# Stepwise replacements in a minibinder against molybdopterin converting factor

The target was molybdopterin converting factor from a Chloroflexota bacterium.

Target sequence: MDVHVRCFAILRELSADSTQFALVDGASIDEAWDALAERYPALSPHRPYVRAARNGAYAAWEETLVNGDEVAFLPPVSGGETRTAIVEGPIDERAVEADLAGEGHGAVVTFVGRARNRSDDDREVLELEYEAYGPMAERVLDEIASEAAERWGASVGVVHRIGRVPIGEASVAIVCAAPHRDAAFQASRYVIEAIKERLPIWKRERFSDGSEWKRPGA

Starting binder sequence: SKKEKEHKEPVEHFRKLVEEVEDPEIKKEAKEIVEEMKKNLDYSLKSKVEFWQKLKKVIGLSY

This is the structural model for those sequences.
């Protein structure tokens, strides 16, 4: 029998939009996946996290197929929720997690960037101040969160603090919630790296040796 | 229009940031980037991010 197999989001990137397979009569959805993963081996690690649909309705992996069926494989969340904010006060990363994570999320990865008492060149830092172009920073942050949510099917929350940040307090919190750990970790890594590269936020450091804030172009 | 005004708003913000630059050679280079952004007809967020990345590298800002 002939079946059409469609993949979405990350699964499409690792395979193709649509592929036709000739399967043994009475083959299951699970056997259709096995055929697809044989052609596109990069799919195999995703199997535990994938949902299957038959002719537009979610279906069990054991369900048998008939000639002309369409089978769709979807990541566990097709574009999760996003929450982003730029704030002047302390970050409550547990509140972000509680608002974002649901019963379908078996993994939550929380990254917290904290103000350290040592600079990259190993000088003692007494205080940080973060500056931003707020309107653009908000738009860029939302874009980054949405990209990660769509790419990995994760729910993504990001809060970035601006203004004065005491040593040991959080300057940024990134919460990525997903059914399983691989998507949560990958989304979290993508978000922090994209923030460092794209977000119009920068820090000033006051050092213990009596030096003042480093000004732009100083 | 509204789209032109929204495009000009980040240009003015970055111009103000450049005014804080002390080194005259760095300030000159930074001003050239802001002027290039001002003349740019691509109003996309991606374009604005690219100008930001150039600007922060020239004036030595870190995340």
């Amino acid at each position: 029998m002939d079946v059409h197999v469609r993949c979405f989001a990350i699964l499409r990137e690792l395979s193709a939009d649509s592929t036709q397979f000739a399967l043994v009569d009475g083959a299951s959805i699970d056997e259709a996946w096995d055929a697809l993963a044989e052609r596109y081996p990069a799919l195999s690690p995703h199997r535990p996290y994938v949902r299957a649909a038959r002719n537009g309705a979610y279906a069990a992996w054991e369900e048998t197929l008939v000639n002309g069926d369409e089978v769709a494989f979807l990541p566990p969340v097709s574009g999760g929720e996003t929450r982003t904010a730029i704030v002047e006060g302390p970050i409550d990363e547990r509140a972000v997690e509680a608002d974002l994570a649901g019963e379908g999320h078996g993994a939550v990865v929380t990254f917290v960037g904290r103000a350290r008492n040592r600079s990259d060149d190993d000088r003692e830092v007494l205080e940080l101040e973060y500056e931003a172009y707020g309107p653009m920073a908000e738009r860029v942050l939302d874009e980054i969160a949405s990209e990660a949510a769509e790419r990995w099917g994760a729910s993504v929350g990001v809060v970035h603090r601006i203004g004065r940040v005491p040593i040991g307090e959080a300057s940024v919190a990134i919460v990525c919630a997903a059914p399983h750990r691989d998507a949560a970790f990958q989304a979290s890594r993508y978000v922090i790296e994209a923030i460092k590269e794209r977000l119009p936020i920068w820090k000033r450091e006051r050092f213990s040796d009596g030096s003042e804030w480093k000004r732009p172009g100083a | 229009s509204k789209k032109e005004k929204e495009h000009k708003e980040p240009v003015e913000h970055f111009r103000k940031l450049v005014e804080e630059v002390e080194d005259p050679e760095i300030k000159k280079e930074a001003k050239e980037i802001v002027e290039e952004m001002k003349k740019n007809l691509d109003y996309s967020l991606k374009s604005k991010v690219e100008f930001w990345q150039k600007l922060k590298k020239v004036i030595g800002l870190s995340y």

All structures and binding outcomes below were computed predictions, with no experimental measurement behind them.

## Step 1: I59->V

I59, in the binder's third helix, lay against target P216 and formed a backbone-to-backbone hydrogen bond with G217. Valine was predicted to be tolerated, with no gain, so the starting design remained the parent sequence, the one on which further replacements were made.

V59 kept both interactions, suggesting that isoleucine's extra carbon mattered little. Binder E9 gained a hydrogen bond to target Y133 and binder L17 reached target P216, without evident benefit.

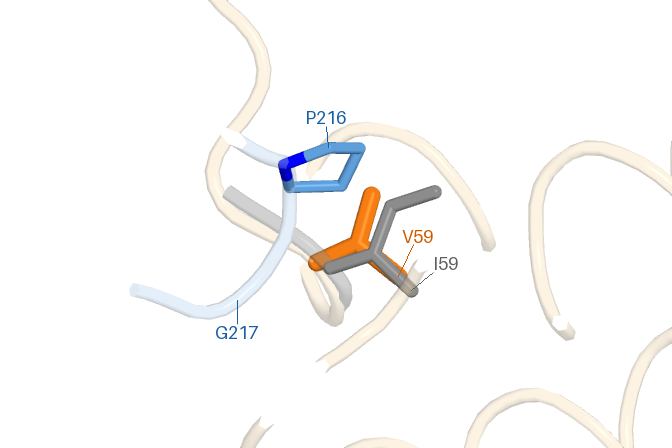
I59->V beside target P216 and G217, with the old side chain gray, the new one orange and target residues blue. The close-ups each come from a single predicted structure, whose polar contacts are dashed; only those that persist from model to model count as bonds in the text.

## Step 2: E22->R + L45->Y

The binder's loop residue E22 formed a salt bridge with target R215, while L45 in its third helix rested on target R139 and V140. The variant was a poorer predicted binder and was dropped.

R22 found no stable partner, and Y45 touched target M136 and R139 but not V140. The salt bridge from binder E20 to target R204 also disappeared. Charge reversal near R215, the bulkier ring, or both could have been responsible.

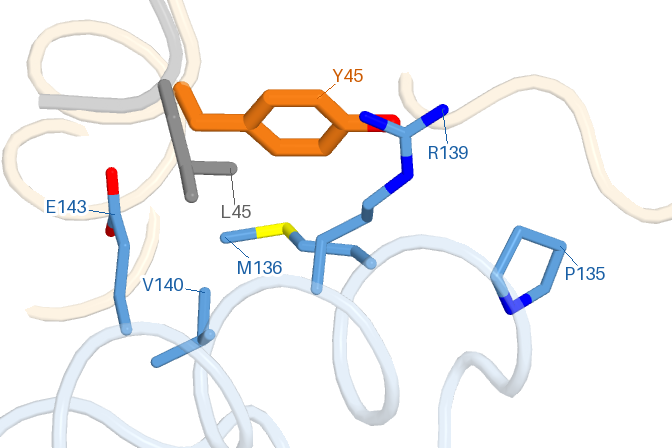
L45->Y with target M136, R139, V140 and E143.

## Step 3: L41->K + I59->L

L41, in a binder loop, had no lasting contact with the target; I59 met target P216 and G217. Together the replacements outperformed the parent sequence in silico, and both were carried forward.

K41 stayed off the interface, and L59 reproduced the isoleucine's contacts. Binder L17 reached target P216, but that had also happened in step 1 without a gain. The contacts therefore left this improvement unexplained.

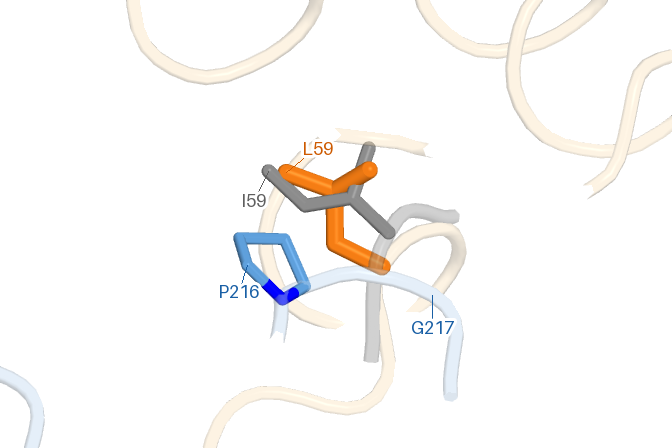
I59->L next to target P216 and G217.

## Step 4: Q53->K + Y63->F

Binder Q53, in the third helix, hydrogen-bonded to the backbone of target E197. The binder's terminal Y63 hydrogen-bonded to target H160 and nestled against H160, I195 and K196. The modelled interaction got weaker, and the parent sequence was retained.

K53 traded the backbone hydrogen bond for a salt bridge with E197, while F63 kept I195 and K196 but lost H160. The new charge pair apparently did not make up for the missing hydrogen bonds, although this step could not apportion the cost.

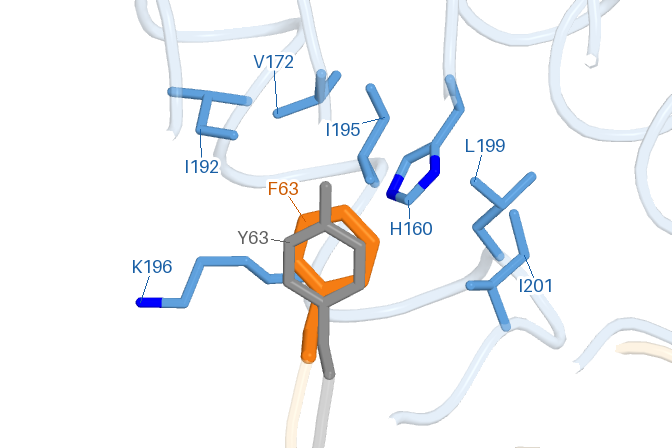
Y63->F among target H160, I195 and K196.

## Step 5: F14->V + L17->A

In the binder's first helix, F14 only grazed target M136, whereas L17 sat against target W202 and P216. The variant was expected to be a much weaker binder and was discarded.

Neither smaller side chain held a contact with the target, and nearby binder E20 lost its interactions too. This face of the helix probably needed hydrophobic bulk to reach the target, though the two replacements were not tested separately.

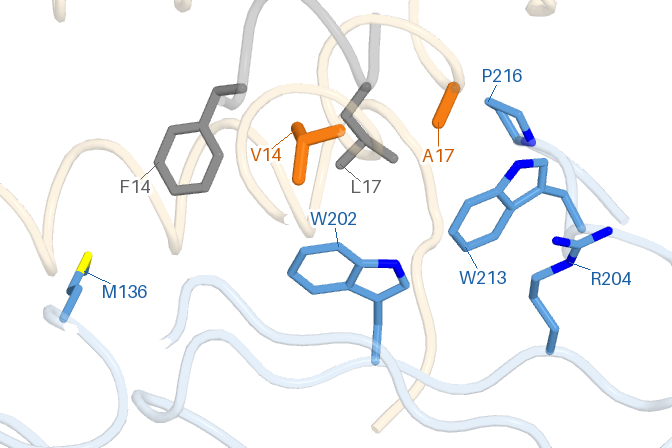
F14->V + L17->A facing target M136, W202, R204 and P216.

## Step 6: E20->W + E22->K

Binder E20, at the end of the first helix, formed a salt bridge with target R204, touched P216 and lay near the like-charged E131. Binder E22 now only brushed target R215. The pair underperformed in silico and was not kept.

W20 made no persistent contact, and K22 only skimmed target G217. Removing acidic side chains near the target's arginines may have worsened the electrostatic match, and the large indole added no packing in return.

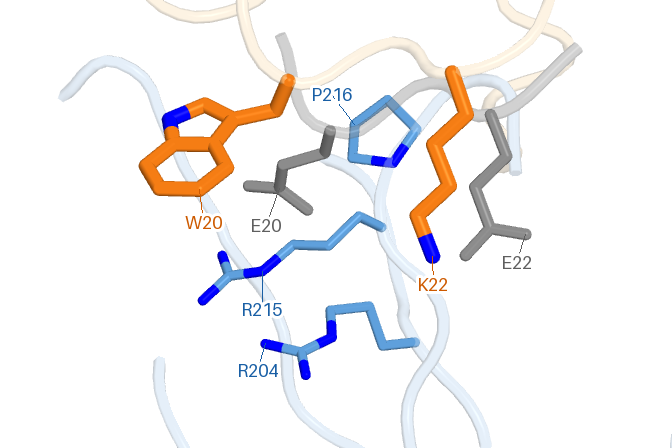
E20->W + E22->K near target R204, R215 and P216.

## Step 7: W52->M + L61->F

W52, in the binder's third helix, hydrogen-bonded to the backbone of target L199 and leaned on P200 and W202. L61, in the binder's tail, touched target W202 and P216. The combination was predicted to be severely damaging, so the parent sequence stood.

M52 still touched P200 and W202, but methionine has no counterpart to the indole NH, and the hydrogen bond was gone. F61 contacted target G217 in place of the leucine's partners, and binder V21 and I26 lost their contacts. Either replacement might have disturbed the fit around target W202 and P216.

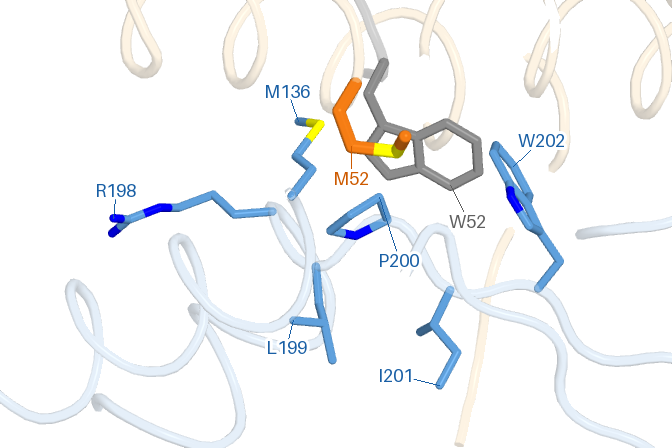
W52->M alongside target L199, P200 and W202.

## Step 8: H13->Y

H13, in the binder's first helix, rested against target Y133. The tyrosine variant was a better predicted binder and became the parent sequence.

Y13 kept that contact, extended to target W202 and hydrogen-bonded to the backbone of target A132. The longer aromatic side chain probably helped by spanning the target's two aromatic residues. The gain came even though binder E20 lost its contacts, including the salt bridge with target R204.

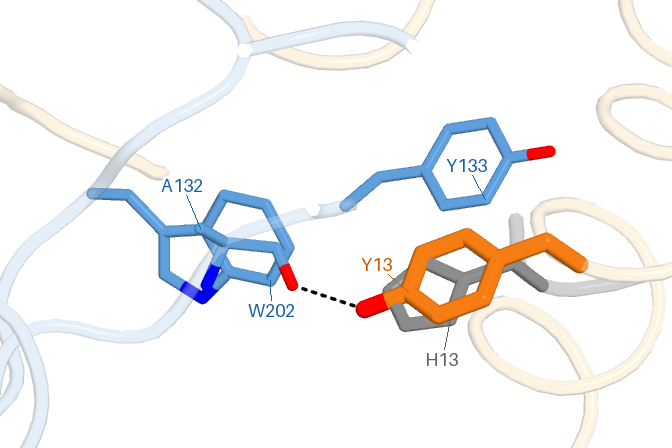
H13->Y with target A132, Y133 and W202.

## Step 9: K3->A

K3, near the start of the binder's first helix, had no regular partner on the target. The modelled interaction was essentially unchanged, and the lysine stayed.

A3 made no stable contact either, as might be expected at a position away from the interface.

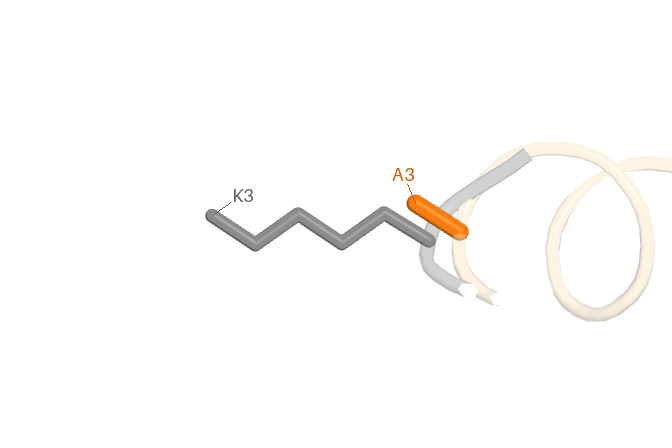
K3->A, with no target residue near enough to be drawn.

## Step 10: V49->E + L59->Q

In the binder's third helix, V49 lay against target R198, and L59 touched target P216 while bonding through its backbone to G217. The variant was a far poorer predicted binder and was set aside.

It could not be placed reliably on the target, so no new contacts could be read. Putting polar groups at two hydrophobic packing positions was a plausible cause, but the share of each remained unknown.

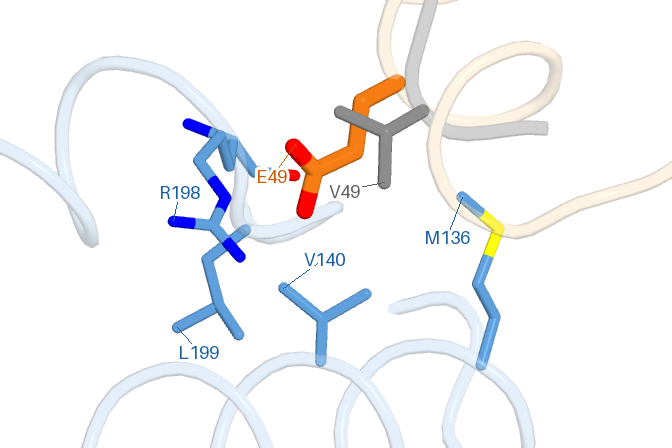
V49->E, overlaid on the parent sequence's pose, with target M136, V140, R198 and L199.

## Step 11: P10->L + V21->A

Binder P10, in the first helix, touched target Y133, and binder V21, in the following loop, touched target P216. The pair was predicted to be advantageous, and both entered the parent sequence.

L10 covered target M136 as well as Y133, while A21 made only glancing contact with target P216 and G217. Salt bridges appeared from binder E6 to target R139 and from binder E20 to target R204, although binder Y13 lost its hydrogen bond. Leucine's longer reach and greater helix propensity offered a likely explanation, but its effect was not isolated.

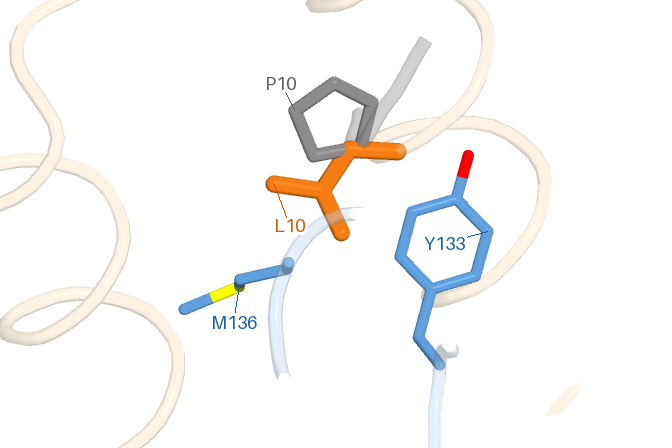
P10->L beside target Y133 and M136.

## Step 12: V49->R

Binder V49 still sat against target R198. With arginine there, the modelled interaction got much weaker, and valine was kept.

R49 reached target V140 and formed a salt bridge with E143, but it also brought positive charge close to R198, and binder W52 lost its packing against target L199. Together with step 10, this suggested that the site suited a compact, nonpolar side chain better than a charged one.

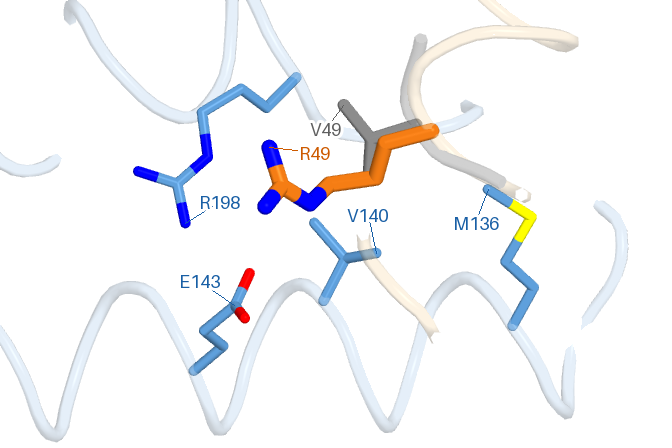
V49->R among target V140, E143 and R198.

## Step 13: K48->Q

K48, in the binder's third helix, lay on target M136 with its charge close to the similarly positive R139. Glutamine performed about equally in silico, leaving the parent sequence as it was.

Q48 preserved the M136 contact and removed the like-charge pairing. Relieving that repulsion was apparently not enough to matter.

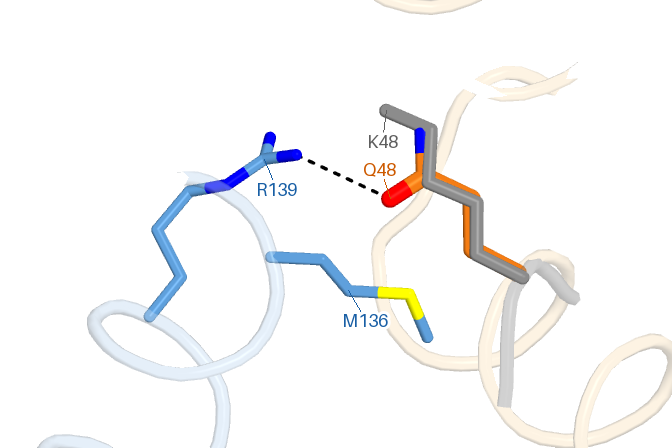
K48->Q next to target M136 and R139.

## Step 14: M37->E + K48->E

M37, in the binder's second helix, was off the interface, while binder K48 touched target M136 near R139. This variant was expected to be a stronger binder and was adopted as the parent sequence.

E37 remained out of contact. E48 kept M136 and formed a salt bridge with R139, which lost its pairing with binder E6. Binder L10 gained a backbone hydrogen bond to target Y133, binder F14 met the same ring, and binder Y13 regained its bond to target A132. Given the indifferent result with glutamine, attraction to R139 plausibly helped, though a contribution from E37 could not be excluded.

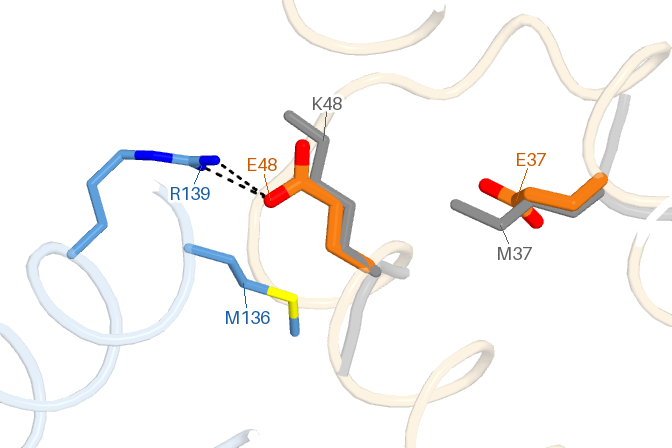
M37->E + K48->E with target M136 and R139.

## Step 15: E20->K + A21->V

Binder E20 now touched only target P216, and binder A21 lightly brushed target P216 and G217. The replacements were predicted to be tolerated but brought no advantage, and were not carried forward.

V21 restored packing against P216, while K20 had no lasting contact. Binder Y13 lost target W202, and binder D23 lost a backbone hydrogen bond with target G217. Gains and losses may have cancelled out.

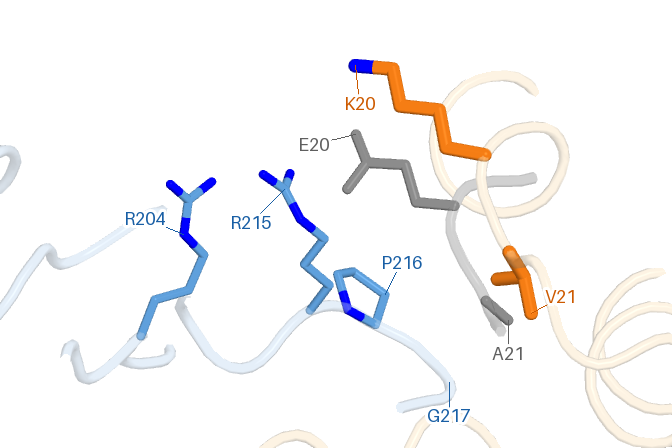
E20->K + A21->V near target R204, P216 and G217.

## Step 16: Y63->F

Binder Y63 hydrogen-bonded to target H160 and lay against H160, I195 and K196. Phenylalanine underperformed in silico, so tyrosine was retained.

F63 kept all of those packing partners and lost only the hydrogen bond. This pointed to the hydroxyl as the useful feature, and suggested that its removal had also contributed in step 4.

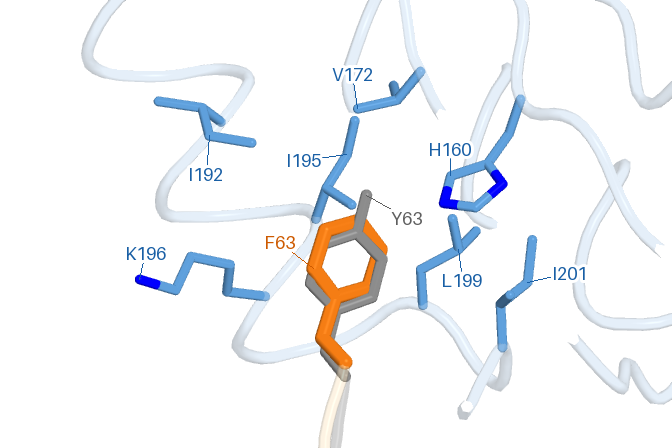
Y63->F beside target H160, I195 and K196.

## The resulting design

The best design came from step 14 and was a far better predicted binder than the starting sequence, with a confidently modelled interface. It carried P10->L + H13->Y + V21->A + M37->E + L41->K + K48->E + I59->L.

Final binder sequence: SKKEKEHKELVEYFRKLVEEAEDPEIKKEAKEIVEEEKKNKDYSLKSEVEFWQKLKKVLGLSY

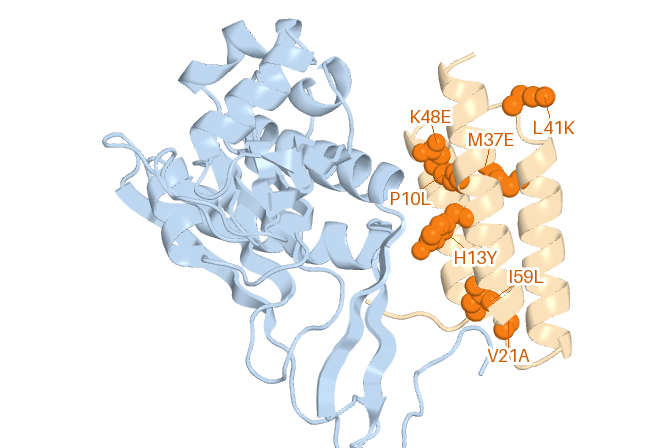
The whole final complex, with the target pale blue, the binder pale orange and side chains that differ from the start as orange spheres.

## What this target wanted from a binder

The predictions favored large hydrophobic and aromatic side chains along the binder's first helix, where L10, Y13, F14 and L17 covered target Y133, M136, W202 and P216. On the third helix and tail, they favored a compact V49 against target R198, and the best design kept L45, W52, L59 and L61 for packing. An acidic residue at binder position 48 appeared to complement target R139.

They also favored well-placed hydrogen bonds, most clearly from binder Y63 to target H160. The best design also bonded to the target's backbone through the side chains of binder Y13, W52, Q53 and K56, and through the backbone of binder D23, L59 and S62.

The predictions argued directly against arginine at binder position 49 and phenylalanine at 63. On the weaker evidence of paired replacements, they disfavored shrinking binder positions 14 and 17, exchanging W52 and L61, making 49 and 59 polar, and placing positive charge at 22. A new salt bridge was no guarantee of better predicted binding when it came at the expense of existing packing or hydrogen bonds.